# Tuning an antibody Fv against a bacterial DUF4160 protein

The target was a bacterial protein containing a DUF4160 domain, and this sequence may cover only one domain of it. The site combined the N-terminus with several strands and their neighboring loops.

Target: MPTVKNISSPYRFFFYSFDCNEPMHVHVQRERMACKFWLEPIALSKNHGFTSKELNTIREIIYNNRNKIVEAWHEHCGEASRSEN

Starting Fv: VH: DVQLQESGPSLVKPSQTLSLTCSVTGDSITFPTWSWIRKFPGNRLEYMGYVDDDGKTAYNPSLKSRISITRDTSKNQYYLDLNSVTTEDTATYYCANGFLDYWGQGTLVTVSA VL: DIVLTQSPATLSVTPGNSVSLSCRASQSVGEDFHWYQQKSHESPRLLIKYASERASGIPSRFRGRGRGTRFRLSINSVETEDFGMYFCQQDNSEPFTFGGGTKLEIK

This is the structural model for those sequences.
């Protein structure tokens, strides 16, 4: 479950090993709370324990860091490295 | 207040299937992930696997095709089945949430003829 | 599999003294690395998550540091309730793995 680097926030952004068979998304965690956001377009998929206010904050962080998260997704799933030949 | 409790037999014969239940209160097992871990005699911990929010699983390859982790969201329970056990499967079995900050109390399972 | 090697295997300390425990990973785990305490007849207890963040309710005398392949757990002024087993764990790559443990015992 690699953590996406260099996002300054109280939330952890990460991927599971199975994620690469789905449309691009990111998992978000803090304490006992977790959610899943699609990246194209940015939209909530699933929420466990976050308030609507926290989800709006998370959505803003994802929006402001989208390129970094998408790059991390491709690094995790290997698609960019396979397609460059 | 999340609580996890393992239940199942404490004694299993070789070649049988070890089956355990984890009952969860204070949280829903539909999200995020839910885990099984075991501790062998001699203090060695082994992460066995987890089930995710889509019912997908990830298993330790050391268990190969012997392991199955399933869930029943209506009962808020998830399960461990370990097939074809040997005496080497004697261990204390723990259920835990995917973040491993909540653990059950553990249940000792002895595999013995 | 990522092998986590803990050292020392046993650490004897007089209460009030400070100690440091090591864990090395066979390949980089970034900061997806955690420390657990397990006392006799208890379940493992999460101490430090993501290399350096104390879990809820963990006293400030516990401090974690490291990234990549080298990690340390420090315990300042060991108290009698601190004796027991300490395990490192990584969840960067499957299968997730634990270290072999360090036993902290009274001198």
């Amino acid at each position: 479950m690699p953590t996406v680097k260099n996002i300054s926030s109280p939330y952890r952004f990460f991927f599971y090993s199975f994620d690469c068979n789905e449309p691009m998304h990111v998992h978000v965690q803090r304490e006992r709370m977790a959610c899943k956001f699609w990246l194209e377009p940015i939209a909530l998929s699933k929420n466990h324990g976050f308030t609507s206010k926290e989800l709006n904050t998370i959505r803003e962080i994802i929006y402001n860091n989208r390129n970094k998260i998408v790059e991390a997704w491709h690094e995790h799933c290997g698609e960019a490295s396979r397609s460059e030949n | 207040d999340v609580q996890l409790q393992e239940s199942g037999p404490s004694l299993v014969k070789p070649s049988q299937t070890l089956s355990l239940t984890c009952s969860v209160t204070g949280d829903s097992i539909t999200f995020p992930t839910w885990s099984w871990i075991r501790k062998f005699p001699g203090n060695r911990l082994e992460y066995m696997g987890y089930v995710d929010d889509d019912g997908k699983t990830a298993y330790n390859p050391s268990l190969k095709s012997r392991i199955s982790i399933t869930r029943d969201t209506s009962k808020n329970q998830y399960y461990l089945d370990l097939n074809s056990v040997t005496t080497e499967d004697t261990a204390t079995y723990y259920c835990a949430n995917g973040f491993l900050d909540y653990w059950g109390q553990g249940t000792l399972v002895t595999v013995s003829a | 599999d990522i092998v986590l090697t803990q050292s020392p295997a046993t650490l004897s300390v007089t209460p009030g003294n400070s100690v440091s425990l090591s864990c090395r990973a066979s390949q980089s785990v970034g900061e997806d690395f955690h420390w657990y305490q397990q006392k006799s007849h208890e379940s493992p207890r999460l101490l430090i998550k993501y290399a350096s963040e104390r879990a809820s309710g963990i006293p400030s005398r516990f401090r974690g540091r490291g990234r990549g392949t080298r990690f340390r757990l420090s315990i300042n002024s060991v108290e009698t309730e601190d004796f027991g087993m300490y395990f490192c764990q990584q969840d960067n790559s499957e299968p997730f793995t634990f270290g072999g443990g360090t036993k902290l015992e009274i001198k």

All structures and binding effects here were predicted in silico, and none was measured. H: and L: mark the antibody's heavy and light chains, numbered sequentially along each. Residues without a prefix belong to the target.

Initially, the light chain met M1, P2, T3, R12 and Q29, while the heavy chain spanned Y16, F18, E22 and the strands around A34 and H48. Each round was compared with the parent, meaning the best design so far.

## 1. H:G98V and L:G30N

Neither glycine, in CDR-H3 and CDR-L1 respectively, had a steady target contact. The predicted effect was strongly positive, and this became the parent.

H:V98 packed against M1 and Y16, L:N30 hydrogen-bonded to K5, and the pose shifted, giving H:T33 a hydrogen bond to Y16. Valine plausibly filled empty hydrophobic space, though the pair cannot be credited separately.

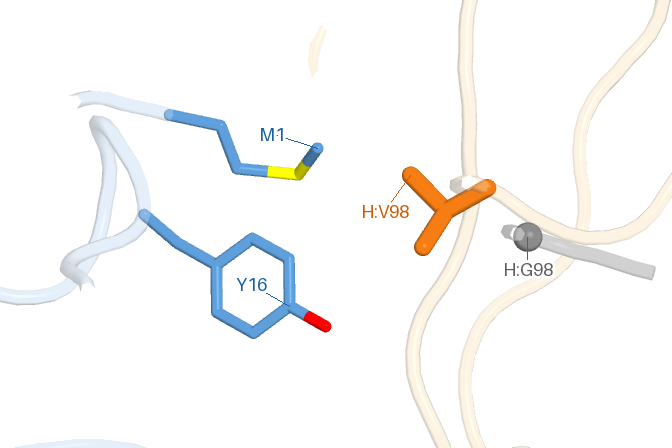
H:G98V beside target M1 and Y16, with the old side chain gray, the new one orange and target residues blue. Only one of the repeated predictions is pictured each time, with dashes for its possible hydrogen bonds; the text goes by what most predictions agree on, which may be fewer bonds.

## 2. H:L100M and L:E31D

These CDR-H3 and CDR-L1 residues made no lasting contact with the target. The variant ranked lower and was dropped.

Neither replacement reached the target, and L:D32 lost its packing on T3. The contacts explained little beyond that.

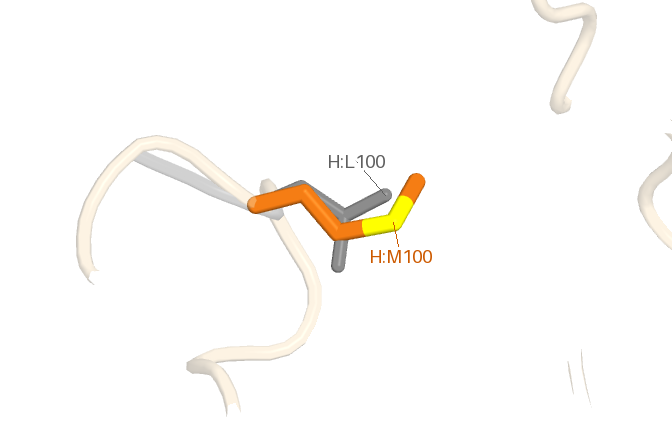
H:L100M, with no target residue near enough to draw.

## 3. H:Y102P, L:N92R and L:E94D

H:Y102 in CDR-H3 had hydrogen-bonded to R32. In CDR-L3, L:N92 formed a backbone-to-backbone hydrogen bond with M1, and L:E94 bonded to S17. Together the mutations ranked higher, and all were kept.

L:R92 retained the backbone bond and added packing on P2, while L:D94 still held S17. The bonds from H:102 to R32 and L:N30 to K5 disappeared, so neither seemed essential. Arginine's long aliphatic stem may have helped by covering P2.

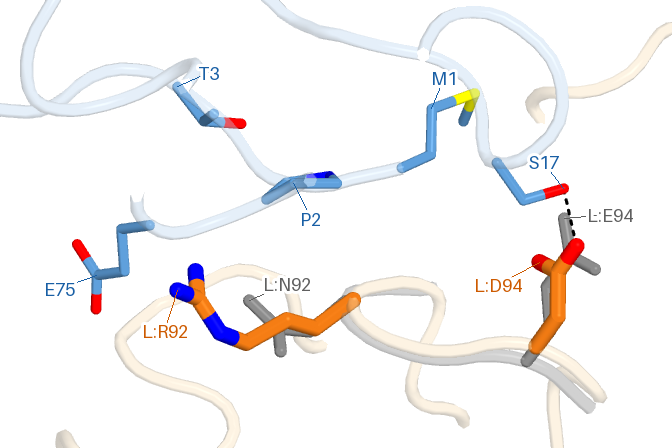
L:N92R and L:E94D with target M1, P2, T3, S17 and E75.

## 4. H:T33D, L:E31D and L:D94M

H:T33 in CDR-H1 both packed against and hydrogen-bonded to Y16, L:D94 bonded to S17, and L:E31 had no steady partner. The predicted effect was strongly negative, so the parent stayed.

The pose moved and the Y16 and S17 bonds vanished. L:D31 gained a salt bridge to K5 and L:M94 reached F18, but these apparently could not compensate. Placing a charge against the Y16 ring may also have been costly.

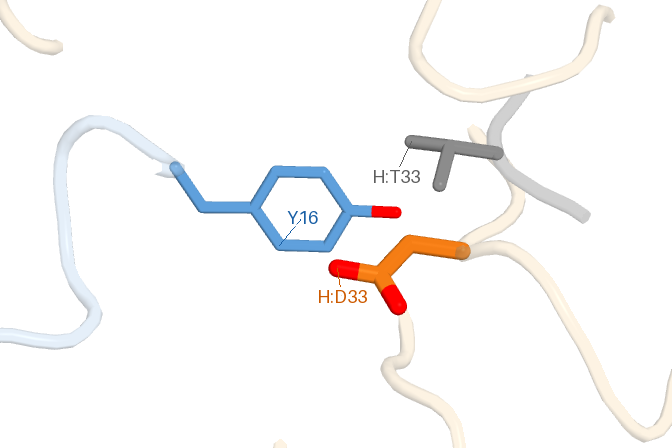
H:T33D next to target Y16.

## 5. H:S28K and H:F31L

Within CDR-H1, H:S28 had no regular contact, and H:F31 lay against Q29 and A34. This pair ranked higher and became the new parent.

H:L31 packed on R32 and M33 instead, while H:K28 stayed clear of the target. The smaller hydrophobe perhaps fitted this loop better, although an indirect contribution from lysine remained possible.

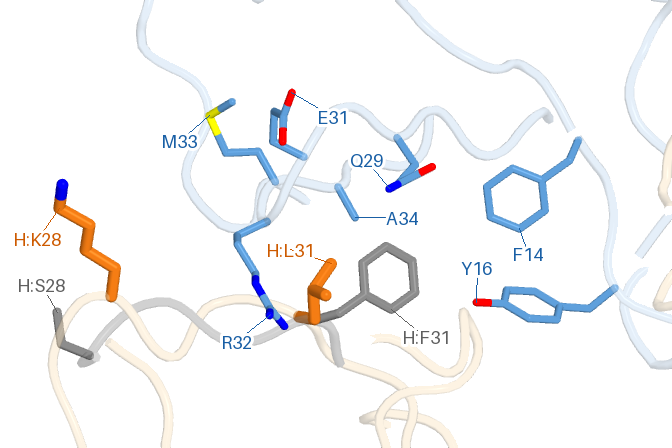
H:F31L and H:S28K with target F14, Y16, Q29 and E31 through A34.

## 6. H:D54E and H:P102L

H:D54 in CDR-H2 formed a salt bridge with K46, and H:P102 only grazed R32. The result ranked far lower and was discarded.

H:E54 reached both K36 and K46 but also approached the negatively charged E22, while H:L102 found no partner. The pose shifted, stripping CDR-H1 packing from M33, H48 and Y16, although H:L31 picked up H48. Repulsion and disturbed packing probably outweighed the added salt bridging.

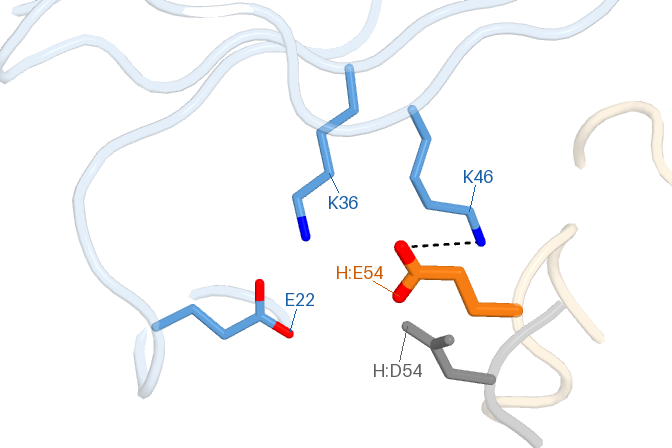
H:D54E among target E22, K36 and K46.

## 7. H:Y50R, H:A58F and H:F99H

In CDR-H2, H:Y50 covered Y16 and F18, and H:A58 brushed S17 and F18. H:F99 in CDR-H3 sat against M1, F14 and Q29. Here the predicted effect was sharply negative, and nothing carried forward.

H:R50 and H:F58 both touched F18, and H:H99 kept its neighbors while adding a hydrogen bond to Q29. However, Y16 lost its packing from H:50 and its bond to H:T33. More polar side chains likely suited this hydrophobic patch poorly.

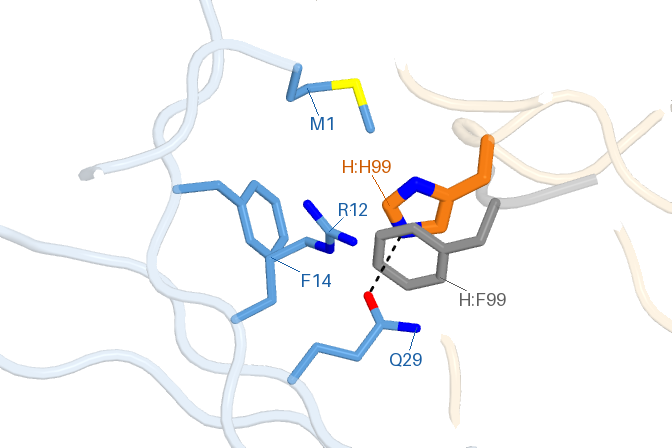
H:F99H with target M1, R12, F14 and Q29.

## 8. H:T30I and H:Y50F

H:T30 in CDR-H1 hydrogen-bonded to the R32 backbone and packed on G49, while H:Y50 lay on Y16 and F18. The double mutant ranked below the parent and was set aside.

H:F50 preserved both aromatic contacts, but H:I30 merely skimmed H48, and H:P32 left A34. Isoleucine has no hydroxyl, so the lost backbone bond was the more visible explanation, though a role for tyrosine's hydroxyl could not be excluded.

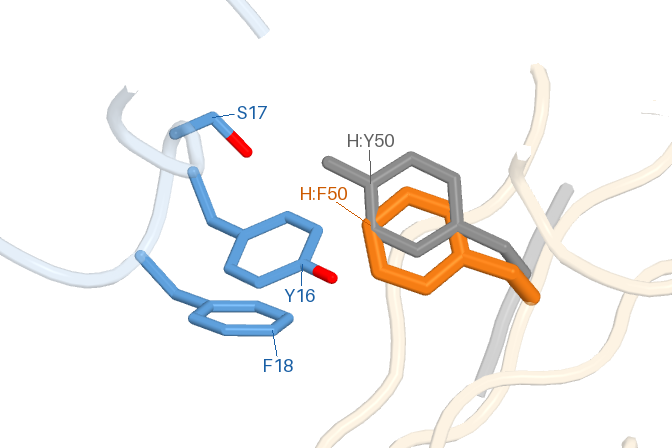
H:Y50F beside target Y16, S17 and F18.

## 9. H:D101W and L:Y50Q

H:D101 in CDR-H3 had no steady contact, whereas L:Y50 in CDR-L2 packed against R12 and hydrogen-bonded to it. The predicted effect was about neutral, leaving the parent in place.

H:W101 packed on R32. L:Q50 still lay against R12 but bonded to T3, and L:D91 gained a salt bridge to R12. Gains and losses may simply have cancelled.

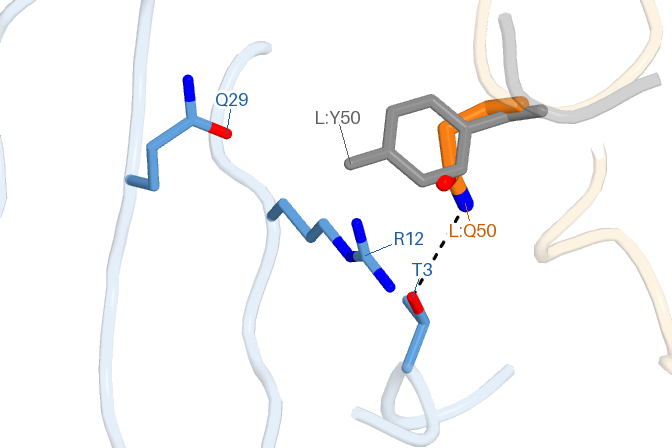
L:Y50Q with target T3, R12 and Q29.

## 10. H:K56R, L:D91T and L:D94M

H:K56 in CDR-H2 packed on F18 and paired with E22. In CDR-L3, L:D91 held M1 through packing and a backbone bond, and L:D94 held S17. This combination ranked lower and was not kept.

H:R56 retained its partners but came near the positive K36. L:T91 kept only the backbone bond, and L:M94 hardly reached S17. R12 also lost its polar links to L:D32 and L:Y50, and new salt bridges elsewhere apparently did not repay these losses.

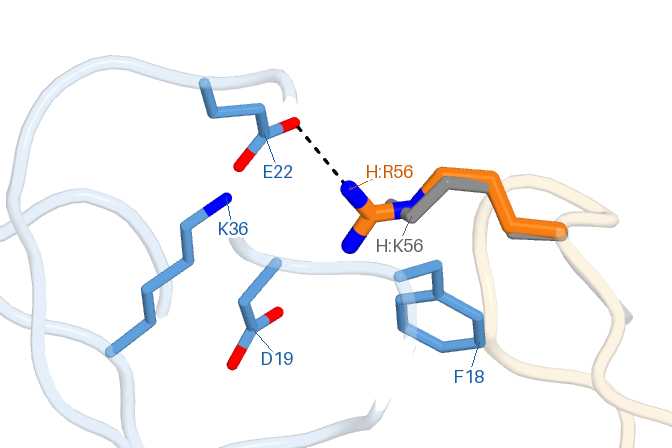
H:K56R with target F18, D19, E22 and K36.

## 11. H:T33M, H:D101V and L:Y50S

H:T33 and L:Y50 provided both packing and hydrogen bonding, to Y16 and R12 respectively, while H:D101 was unengaged. A strongly negative predicted effect left the parent unchanged.

H:M33 packed on Y16 without bonding to it, and neither L:S50 nor H:V101 made steady contact. Serine was probably too short to cover R12, as tyrosine and glutamine had done.

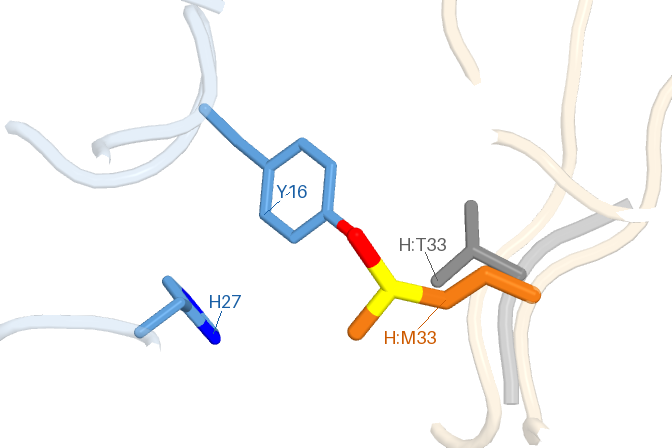
H:T33M near target Y16 and H27.

## 12. H:P102S and L:D94N

H:P102 lightly touched R32, and L:D94 packed on and hydrogen-bonded to S17. The predicted effect was negative, so both mutations were dropped.

L:N94 scarcely contacted S17, H:S102 had no steady partner, and H:L31 came off M33. Since both acids had bonded to S17 whereas asparagine and methionine had not, a carboxylate seemed preferable there. Proline may also have helped shape CDR-H3.

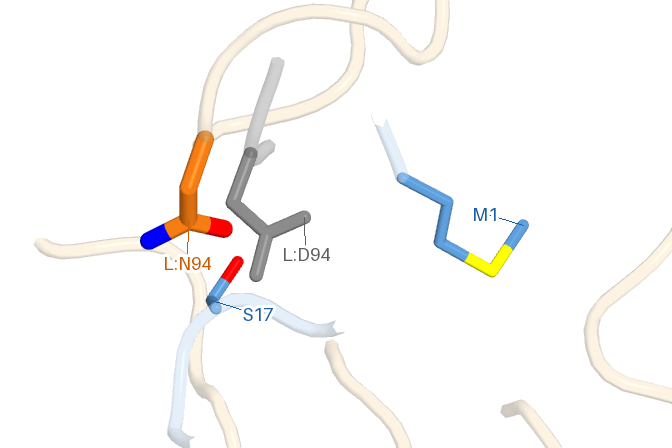
L:D94N with target M1 and S17.

## 13. H:T33D, L:D91L and L:R92N

H:T33 engaged Y16, while L:D91 and L:R92 both bonded to the M1 backbone and packed on M1 and P2, respectively. The variant ranked much lower and went no further.

The backbone bonds survived, and this time H:D33 hydrogen-bonded to Y16, but all three positions lost their packing. The salt bridge between L:D32 and R12 also broke, as it had alongside L:D91T. Hydrogen bonds without close packing appeared insufficient.

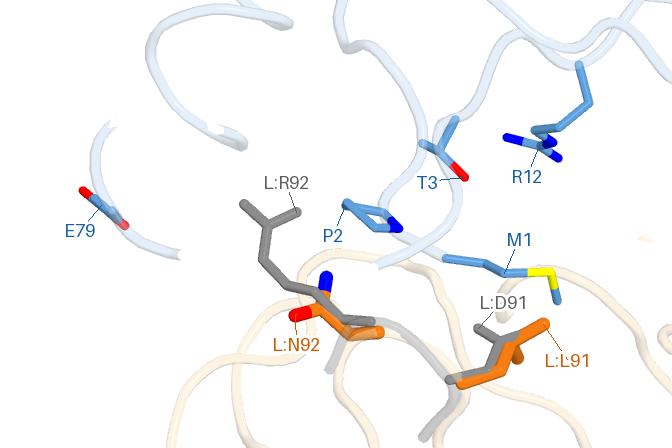
L:R92N and L:D91L with target M1, P2, T3, R12 and E79.

## 14. H:T30R, L:D32W and L:Y50N

H:T30 contacted the R32 backbone and G49, and L:Y50 held R12. L:D32 in CDR-L1 packed on P2 and T3, bonded to T3's backbone and side chain, and formed a salt bridge with R12. The predicted effect was heavily negative, and the parent stood.

H:R30 lost its contacts and L:N50 only brushed T3 and K5. L:W32 kept P2 and the T3 backbone bond and reached E75 and H76, but gave up R12. L:D91 and L:R92 both lost their backbone bonds to M1, suggesting that the bulky ring disrupted the grip on the N-terminus.

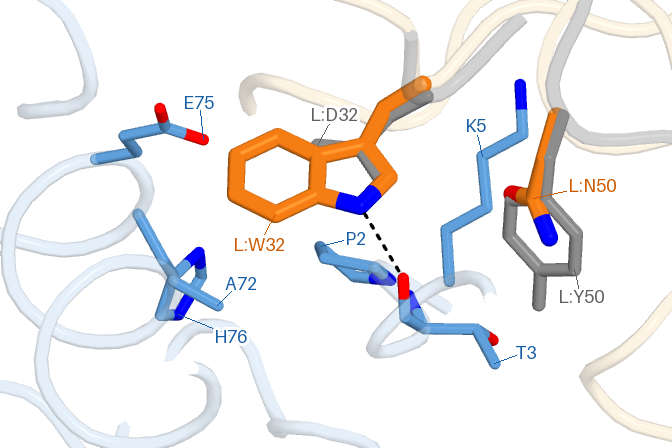
L:D32W and L:Y50N, with the old binder overlaid on the new pose, near target P2, T3, K5, A72, E75 and H76.

## 15. H:Y50W and H:F99Y

H:Y50 spanned Y16 and F18, and H:F99 packed against M1, F14 and Q29. With both rings enlarged, the design ranked far lower and was rejected.

H:Y99 kept the same neighbors, but H:W50 touched only Y16. H:D52 and H:K56 also came off F18, and H:T33 stopped packing on Y16. Tryptophan may have crowded this patch, and the added hydroxyl at H:99 may have been awkward to bury.

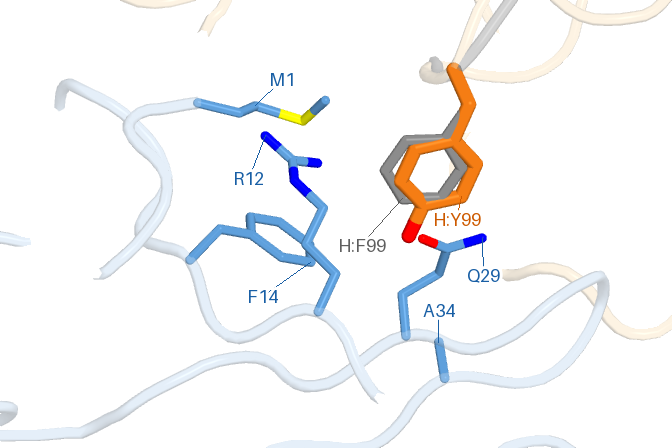
H:F99Y with target M1, R12, F14, Q29 and A34.

## 16. L:N30Y and L:R92W

L:N30 was in marginal contact with K5, and L:R92 bonded to the M1 backbone and packed on P2. The variant ranked about level with the parent, which was retained.

L:Y30 packed on K5 and L:W92 reproduced arginine's contacts, while L:D32 lost P2. That suggested L:92 needed enough bulk to cover P2 more than it needed a charge.

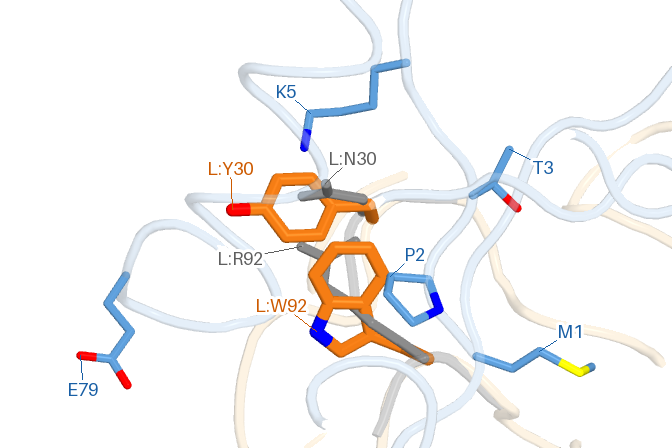
L:R92W and L:N30Y with target M1, P2, T3, K5 and E79.

## What this target wanted

The best design came from round 5. It carried H:S28K, H:F31L, H:G98V, H:Y102P, L:G30N, L:N92R and L:E94D, and ranked far above the start, with a confidently predicted interface.

Final Fv: VH: DVQLQESGPSLVKPSQTLSLTCSVTGDKITLPTWSWIRKFPGNRLEYMGYVDDDGKTAYNPSLKSRISITRDTSKNQYYLDLNSVTTEDTATYYCANVFLDPWGQGTLVTVSA VL: DIVLTQSPATLSVTPGNSVSLSCRASQSVNEDFHWYQQKSHESPRLLIKYASERASGIPSRFRGRGRGTRFRLSINSVETEDFGMYFCQQDRSDPFTFGGGTKLEIK

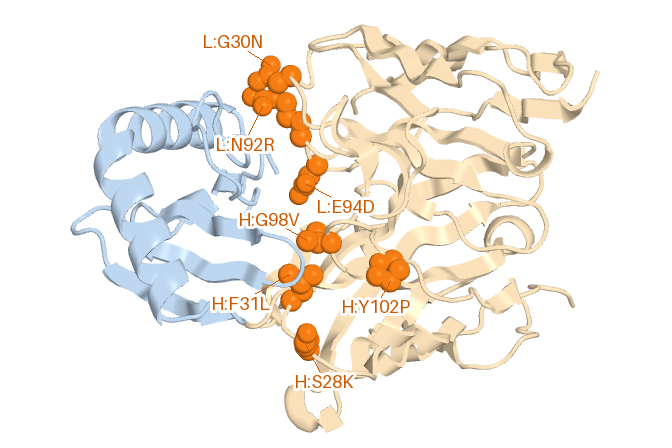
The final complex, with the target pale blue, the binder pale orange and side chains differing from the start shown as orange spheres.

Because mutations always came in groups, individual preferences remained inferences. The predictions favored close hydrophobic packing over M1, F14, Y16 and F18, supplied by valine at H:98, phenylalanine at H:99 and L:96, and tyrosine at H:50. In CDR-H1, they favored small hydroxyl-bearing threonines at H:30 and H:33, for the R32 backbone and Y16, and leucine at H:31 against R32 and M33.

On the light chain, they favored aspartate at L:32 for T3 and R12, aspartate at L:91 against M1, and an acid at L:94 for S17. The M1 backbone bonds from L:91 and L:92 were worth preserving, along with a large side chain at L:92 and one long enough to cover R12 at L:50. In CDR-H2, H:D53 and H:D54 matched K46, and H:K56 matched E22.

The predictions disfavored oversized rings at H:50 and L:32, polar replacements around M1 and F14, and longer charged side chains that strayed toward like charges at E22 or K36. Extra salt bridges did not rescue designs that had given up packing or hydrogen bonds around Y16 and the N-terminus.